# A nanobody against a streptococcal histidine triad protein

We start with a nanobody of 114 residues that lays its three CDR loops and part of its framework against the target, a pneumococcal-type histidine triad protein from Streptococcus.

The target, possibly a single domain of that protein: MAEIDQEEGISAEQIVVNITEDGYVTSHGDHYHFYNGKVPFDALISQELIWTDATYQLDKADIVNEVEDGYIIKRQDAYYLYLREGSQKVRIRQ

The starting nanobody: DVQLQESGGGLVQAGGSLRLSCAASGSTVRFNLQGWWRQAPGKEREFVARIFRTGSTFLADSVKGRFTISIDSAENTLALQMNRLKPEDTAVYYCFAMGSSNYWGQGTQVTVSS

The predicted pose of the binder on its target:
């Protein structure tokens, strides 16, 4: 764990808060970090990115890459985390 | 492409209120995450608030209880309501919006006099 920052909204963890065509954005305390490439397998990912529409059945054509708690998918020009059935949400953050 | 433009900045006395707005133009792009940063002279940019498309919000501790972030459904615009303003809130305020691409606004000056 990185050194604890005493200011509100600052976290020692880098948490993915948005995914783009060519990269992803993490929140780390009061800062955003911008990375090229796919979301790493062991990335911490915001619960706000979780796909919630139960009527959608996972289509392999939508999968961008795999992560520990499931799959990054592209739907309707946006990117989400599709949770694997039985996921323990070990890498999910608020 | 998308362009973000802030409005609503200005000069206000300490204890007063201002409401900032951020409008997107140029397309109907949907965003997963929107928010505000600010930068005071001689300081690094400071996170202020963000709102996810789900409605979940997060505000910096320095503004909790005084500022509220929202999306105005009538105008489909991002807003920042700033109450009980203090001189240390003086800064240029920038909106941002993130989706399949990331966008930043031009900035609007907020000045709080003592």
């Amino acid at each position: 764990m990185a050194e604890i920052d005493q200011e509100e909204g600052i976290s020692a963890e880098q948490i993915v808060v948005n995914i783009t065509e060519d990269g992803y954005v993490t929140s780390h305390g009061d800062h955003y970090h911008f990375y090229n490439g796919k979301v790493p397998f062991d990335a911490l990912i915001s619960q706000e990115l979780i796909w919630t529409d139960a009527t959608y059945q996972l289509d392999k054509a939508d999968i961008v890459n795999e992560v520990e708690d499931g799959y990054i998918i592209k739907r309707q020009d946006a990117y989400y985390l599709y949770l694997r059935e039985g996921s323990q949400k070990v890498r999910i953050r608020q | 492409d998308v362009q973000l433009q802030e409005s609503g900045g200005g000069l206000v006395q300490a204890g007063g209120s201002l409401r900032l707005s951020c409008a997107a133009s140029g397309s109907t792009v949907r965003f997963n995450l929107q928010g505000w940063w600010r930068q005071a002279p001689g300081k690094e940019r400071e996170f202020v608030a963000r709102i996810f498309r789900t409605g979940s919000t997060f505000l910096a501790d320095s503004v909790k209880g005084r500022f509220t972030i929202s999306i105005d459904s009538a105008e489909n615009t991002l807003a920042l309501q700033m109450n009980r303003l203090k001189p240390e809130d003086t800064a240029v305020y920038y909106c941002f919006a993130m989706g399949s691409s990331n966008y930043w606004g031009q900035g609007t000056q907020v000045t709080v006099s003592s």

Numbering runs sequentially along each chain, with no antibody scheme. The structures, and every verdict on whether a mutation helps, hurts or preserves binding, are computed rather than measured.

In CDR3, Met98 rests on the target's Asn18, Val25, Tyr32 and Phe34, all strand residues, while Gly99 and Ser100 form hydrogen bonds through their backbones. CDR2 gathers around the target's helical Glu48, and CDR1 reaches its Val17. Framework aromatics meet the target's Asp30, Tyr32 and Phe34. Each step mutates the parent sequence, meaning the best design so far.

## CDR1, CDR3 and the target's strands

We begin with Asn102Pro, in CDR3, where the asparagine hydrogen-bonds to the target's Asn18. The prediction is a far worse binder, so the parent stays. The variant has no reliable pose. Proline restricts the backbone and lacks an amide hydrogen, which may distort the loop.

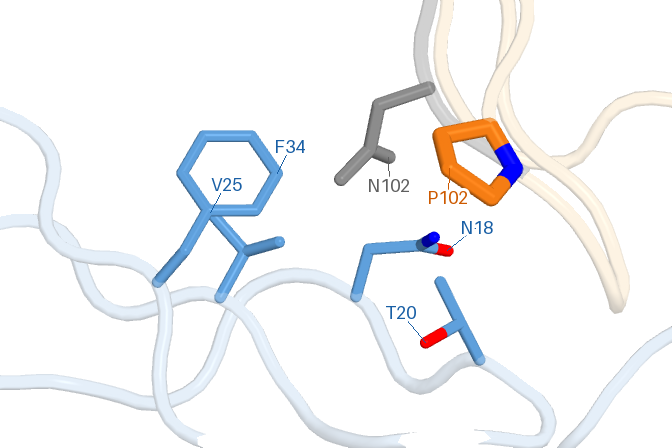
Asn102Pro near target Asn18, Thr20, Val25 and Phe34, with the old side chain gray, the new one orange and target residues blue. Throughout, dashed lines are the polar contacts of just the one model drawn; the text goes by what most predictions agree on, which may be fewer bonds.

Next is Arg30Ile + Ser101Ala. Arg30 in CDR1 has no consistent partner, and Ser101 in CDR3 grazes the target's Thr20. The predicted binding outcome, against the parent, is a gain, and both mutations carry forward. Ile30 now lies against the target's Gln76 and Ala78, while Ala101 still only grazes Thr20. The added packing is a plausible cause, though this step cannot separate the two mutations.

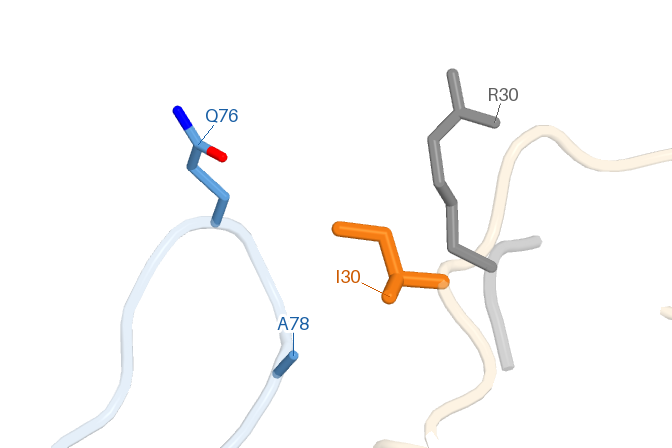
Arg30Ile beside target Gln76 and Ala78.

Phe96Asn replaces a CDR3 ring that rests on the target's Tyr32. It is predicted to stabilize the complex, and it joins the parent sequence. Asn96 hardly reaches that tyrosine, and the binder's Phe47 loses contact with it. However, Met98 gains packing there, and Arg50 bonds to the backbone of the target's Gly29. Removing the ring may let these neighbors settle better.

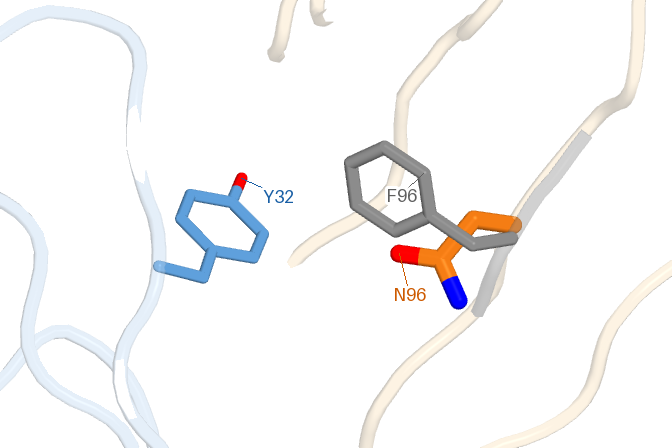
Phe96Asn beside target Tyr32.

Leu33Arg changes the CDR1 leucine lying on the target's Val17. Its modelled association is strongly disfavored relative to the parent, so leucine stays. No dependable pose emerges, probably because a long, charged side chain suits this nonpolar spot poorly.

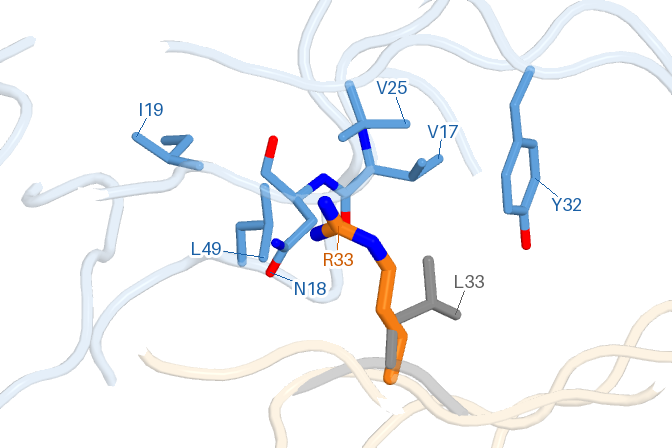
Leu33Arg laid onto the earlier design's pose, near target Val17, Val25, Tyr32 and Leu49.

## CDR2 around Glu48, and the neighboring loops

Ser56Val + Phe58Leu alters CDR2, where Ser56 touches and hydrogen-bonds to the target's Glu48, and Phe58 covers its Gly29. The predicted affinity improves, and this becomes the parent sequence. Val56 keeps the packing without the hydrogen bond, Leu58 only skims Gly29, and the binder's Arg50 loses its bond to that glycine. These contacts do not explain the gain.

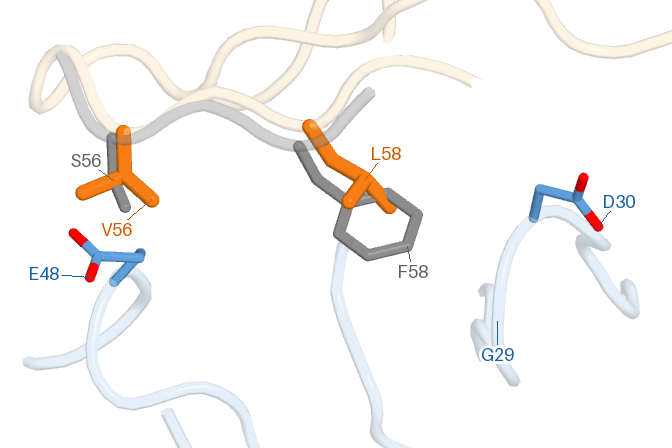
Ser56Val + Phe58Leu with target Gly29, Asp30 and Glu48.

Now take Phe52Ile + Gly99Ala. Phe52 in CDR2 spans the target's Val17 and Glu48, and the Gly99 backbone bonds to its Asn18. This is expected to be a far worse binder, and we keep the parent. The variant cannot be placed with confidence. Losing the ring or crowding the glycine's position could each be responsible.

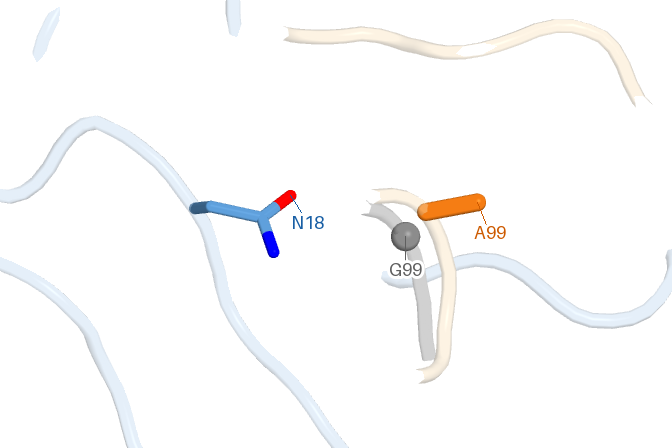
Gly99Ala beside target Asn18.

Leu58Tyr + Asn102Met changes two light contacts: Leu58 skims the target's Gly29, and Asn102 now only brushes its Asn18, Thr20, Val25 and Phe34. The computed binding outcome is a wash, so the parent stands. Tyr58 covers Gly29 and bonds to the target's Asp30, Met102 leans on Phe34, and Ser100 picks up the target's Asp77. More contacts need not mean better predicted binding.

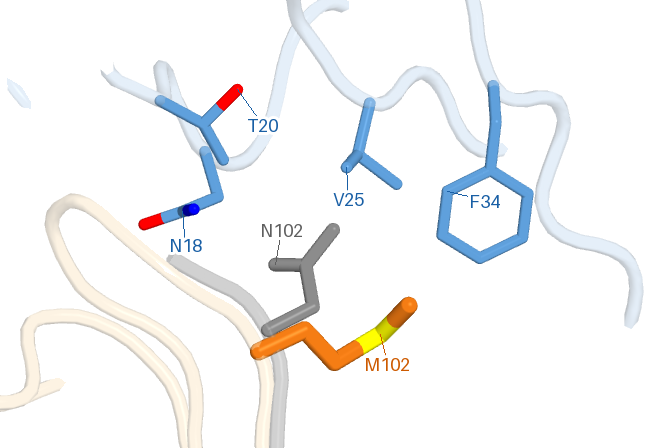
Asn102Met with target Asn18, Thr20, Val25 and Phe34.

Thr54His replaces a CDR2 threonine that both presses against the target's Glu48 and hydrogen-bonds to it. The mutation is predicted to destabilize the complex greatly, and is dropped. His54 finds no lasting contact, and Asn32 in the binder's CDR1 loses its bond to the backbone of the target's Tyr79. A compact hydroxyl side chain probably fits beside the carboxylate where a ring cannot.

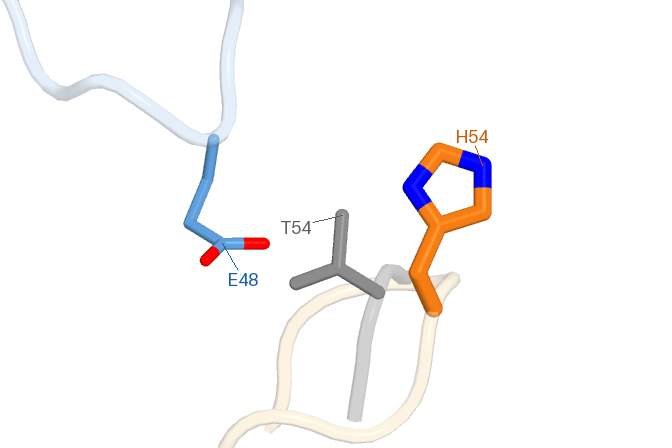
Thr54His beside target Glu48.

Ile30Arg + Val56Ser restores two starting residues, where Ile30 sits on the target's Ala78 and Val56 on its Glu48. The computed association is disfavored relative to the parent, which we retain. Both positions keep their packing and add hydrogen bonds, Arg30 to the target's Tyr80 and Ser56 to Glu48, although Thr54 loses its packing on Glu48. The new bonds may not repay the cost of stripping water from polar groups.

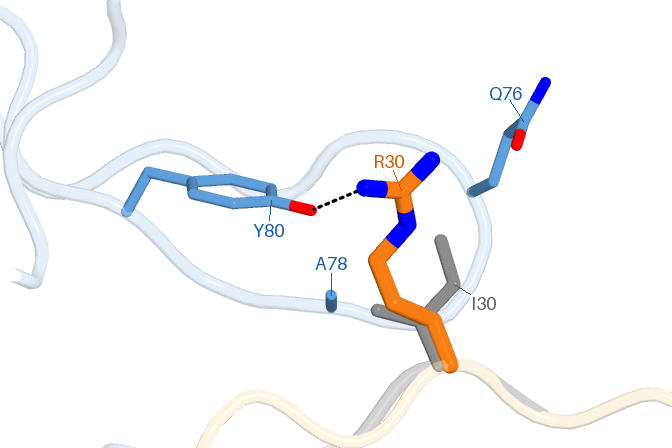
Ile30Arg with target Gln76, Ala78 and Tyr80.

Phe52Trp + Asn96Thr enlarges the ring on the target's Val17 and Glu48 and swaps the asparagine grazing its Tyr32. The predicted affinity declines sharply, and neither mutation is kept. Trp52 additionally reaches the target's Ser46 and Leu49, but Thr96 has no regular partner and Ile30 leaves the target's Ala78. The larger ring may shift the nanobody, though either mutation could contribute.

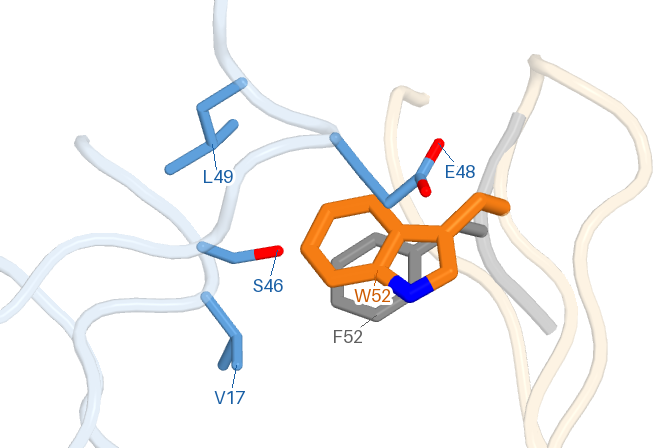
Phe52Trp with target Val17, Ser46, Glu48 and Leu49.

## CDR3 beside the target's Thr20 and Glu21

Ala101Val enlarges a residue that just brushes the target's Thr20. The prediction is a neutral change, so alanine stays. Valine makes the same faint contact, and Asn102 regains its bond to the target's Asn18. This side chain seems to matter little.

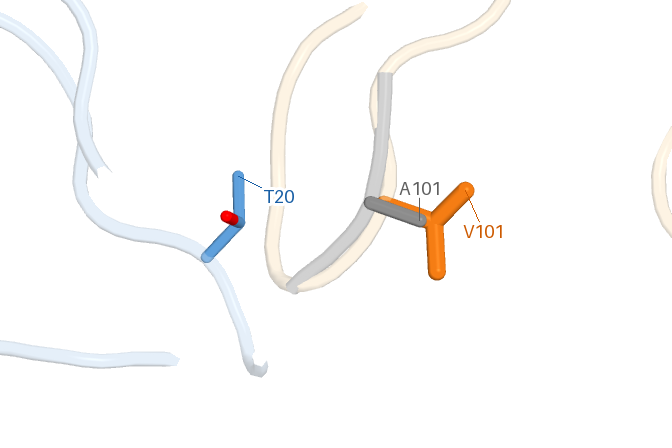
Ala101Val beside target Thr20.

Consider Leu58Ile + Ser100Asn. Leu58 skims the target's Gly29, while Ser100 bonds backbone to backbone with its Glu21 and rests on its Tyr79. The predicted binding outcome is a large loss, and the parent remains. Ile58 loses touch, and Asn100 merely grazes the target's Thr20. The binder's Asn32 trades the target's Tyr79 for Asn18, and Trp37 meets its His31, while Ile30 and Arg50 release its Ala78 and Ser27, respectively. Such scattered changes suggest that the whole nanobody shifts.

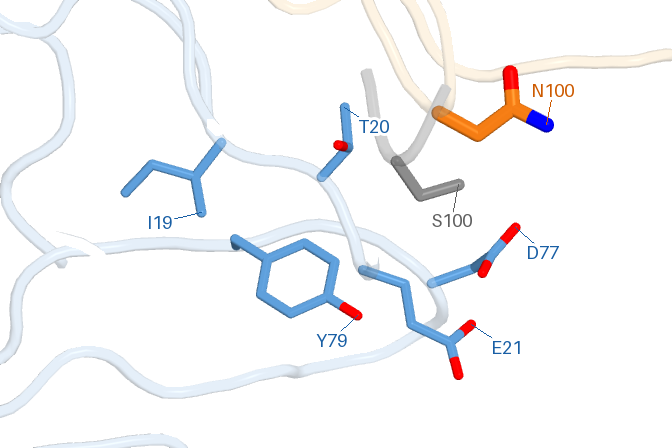
Ser100Asn with target Thr20, Glu21, Asp77 and Tyr79.

Arg50His + Ser100Gly changes that same serine, along with the CDR2 arginine that bonds to the target's Ser27 and lies on its Tyr32. The modelled association is disfavored relative to the parent, so the pair is set aside. His50 bonds to Tyr32 instead, and the Gly100 backbone pairs with the target's Asp77. Asn102 also bonds to the target's Asn18, but these substitutes apparently fall short of the original contacts.

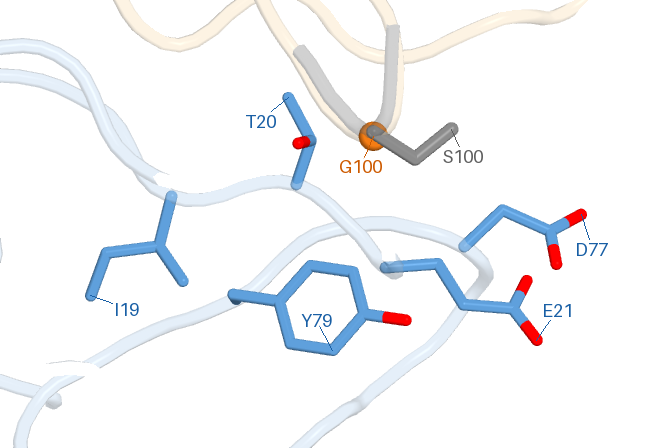
Ser100Gly with target Thr20, Glu21, Asp77 and Tyr79.

## The target's Ala78 strand and the surrounding contacts

Ile30Trp puts a large aromatic where isoleucine meets the target's Ala78. It strongly destabilizes the modelled complex and is discarded. Trp30 still touches Ala78, but the binder's nearby Asn32 loses both its packing on the target's Leu49 and its bond to Tyr79. The extra bulk probably displaces CDR1.

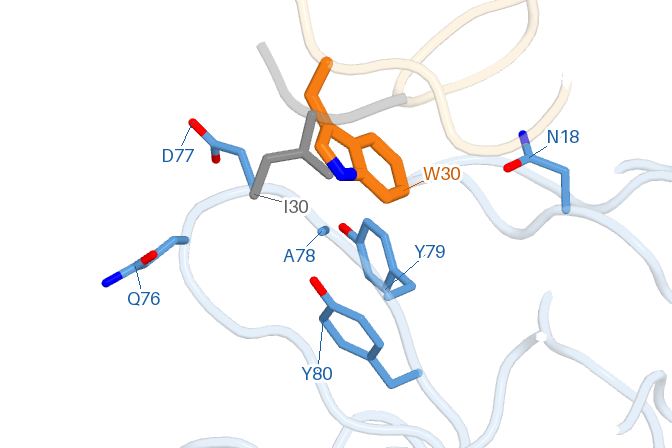
Ile30Trp with target Gln76, Ala78, Tyr79 and Tyr80.

Ile30Val + Thr54Gln shortens the side chain on the target's Ala78 and lengthens the one holding its Glu48. The computed affinity declines steeply, leaving the parent in place. Val30 keeps its contact, whereas Gln54 bonds to the Glu48 backbone and gives up threonine's packing. As with histidine, position 54 may be too tight for the replacement, though valine could share the blame.

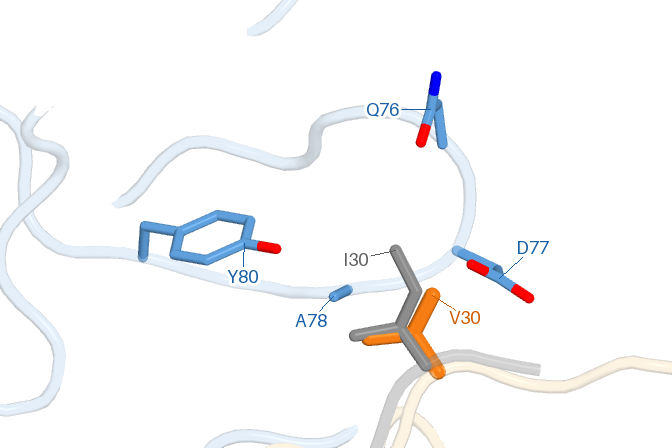
Ile30Val with target Gln76, Asp77, Ala78 and Tyr80.

Val56Ser + Asn102Pro changes the valine on the target's Glu48 and the asparagine brushing its strands. This is predicted to be a far worse binder and is not carried forward. Ser56 bonds to Glu48, and Pro102 grazes only the target's Thr20. Leu33 gains the target's Tyr32, while the binder's Asn32 and Thr54 lose packing. Proline is the likelier cause, given its effect alone.

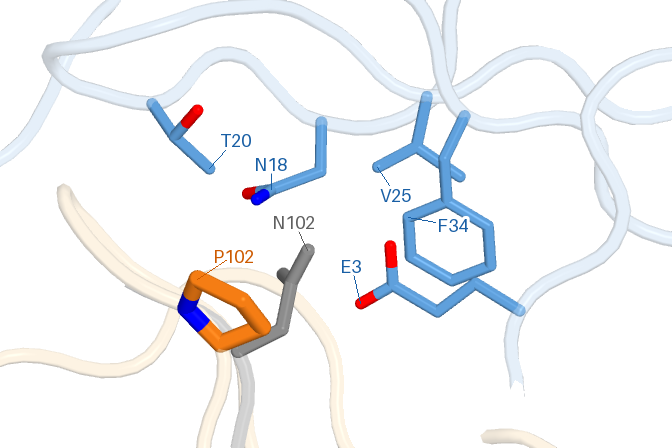
Asn102Pro with target Glu3, Asn18, Thr20, Val25 and Phe34.

Ile30Leu moves a branch in the side chain resting on the target's Ala78. It is predicted to destabilize the complex, so isoleucine stays. Leucine touches the same residue, and the contacts offer no explanation. Isoleucine's particular shape may matter.

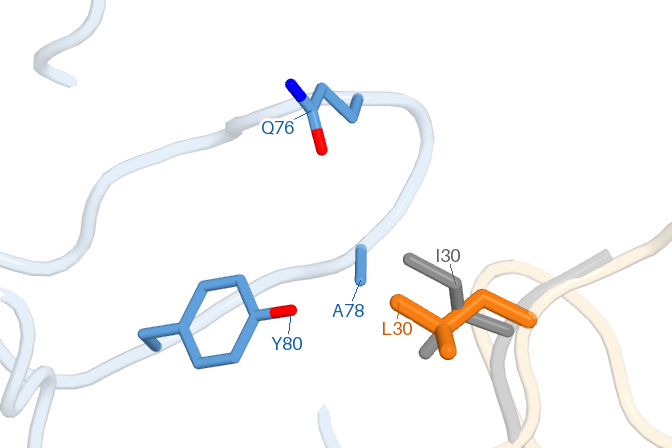
Ile30Leu with target Gln76, Ala78 and Tyr80.

Arg53His + Ser100Asp replaces the CDR2 arginine bonded to the target's Tyr80 and the serine engaging its Glu21 and Tyr79. The predicted association is disfavored relative to the parent, which stands. His53 only brushes the target's Glu48 and Tyr80. Asp100 keeps the backbone bond but leaves Tyr79, and the binder's Asn32 comes off the target's Leu49. These losses, or a negative charge placed near Glu21, could explain the result.

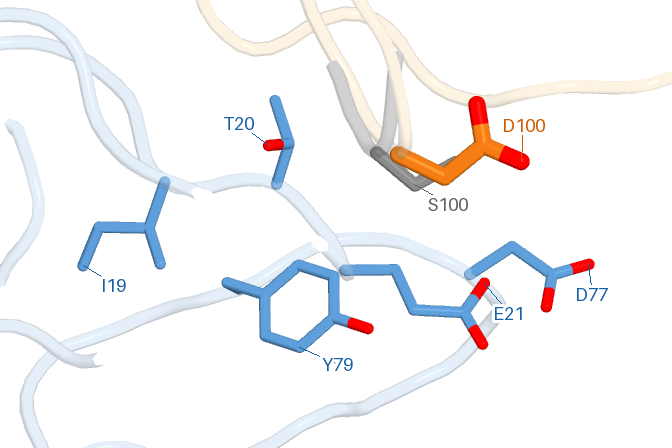
Ser100Asp with target Thr20, Glu21, Asp77 and Tyr79.

Phe52Val + Val56Lys changes two residues lying on the target's Glu48, with Phe52 also covering its Val17. The expected affinity declines sharply, and we keep the parent. No trustworthy pose appears. Any attraction between lysine and glutamate seems insufficient, and the missing ring is a plausible but unisolated cause.

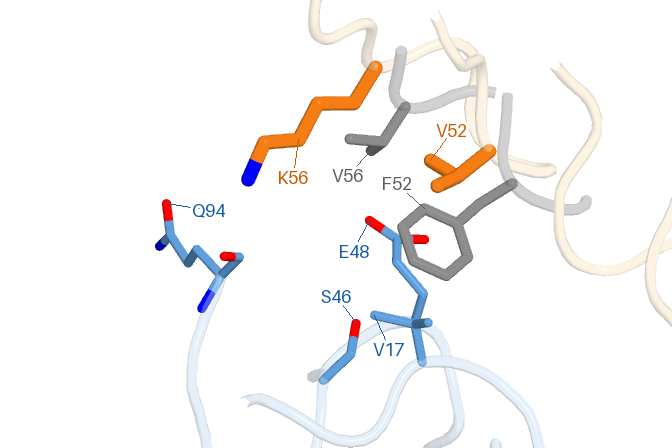
Phe52Val + Val56Lys with target Val17, Ser46, Glu48 and Gln94.

## The whole interface

The best design carries Arg30Ile + Ser56Val + Phe58Leu + Phe96Asn + Ser101Ala. It is predicted to bind far better than the start, with a confidently modelled interface.

Its sequence: DVQLQESGGGLVQAGGSLRLSCAASGSTVIFNLQGWWRQAPGKEREFVARIFRTGVTLLADSVKGRFTISIDSAENTLALQMNRLKPEDTAVYYCNAMGSANYWGQGTQVTVSS

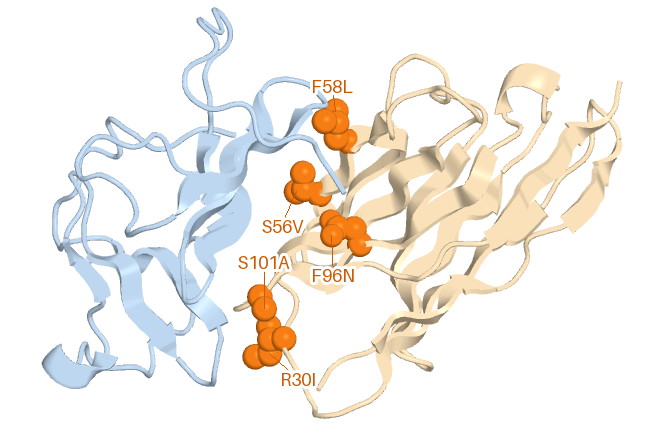
The final complex, with the target pale blue, the binder pale orange and side chains that differ from the start as orange spheres.

So what does this target want? In CDR1, the predictions favor isoleucine at 30 against the target's Ala78 and leucine at 33 against its Val17, with the binder's Asn32 left free to reach the target's Leu49 and Tyr79.

In CDR2, they favor surrounding the target's Glu48 with Phe52's ring, Thr54's hydroxyl and a small nonpolar Val56, while Arg50 and Arg53 hydrogen-bond to its Ser27 and Tyr80. Apart from Thr54, these preferences rest on paired mutations.

In CDR3, they favor asparagine over phenylalanine at 96, and keeping the small Gly99 and Ser100, whose backbones bond to the target's Asn18 and Glu21. Met98 and framework Trp37 and Phe47 supply packing, though none is tested by mutation. Positions 58 and 101 appear more forgiving.

The predictions argue against proline at 102, arginine at 33, and extra bulk at 30 or 54. They also give little reward for simply adding contacts, especially when established ones are lost elsewhere.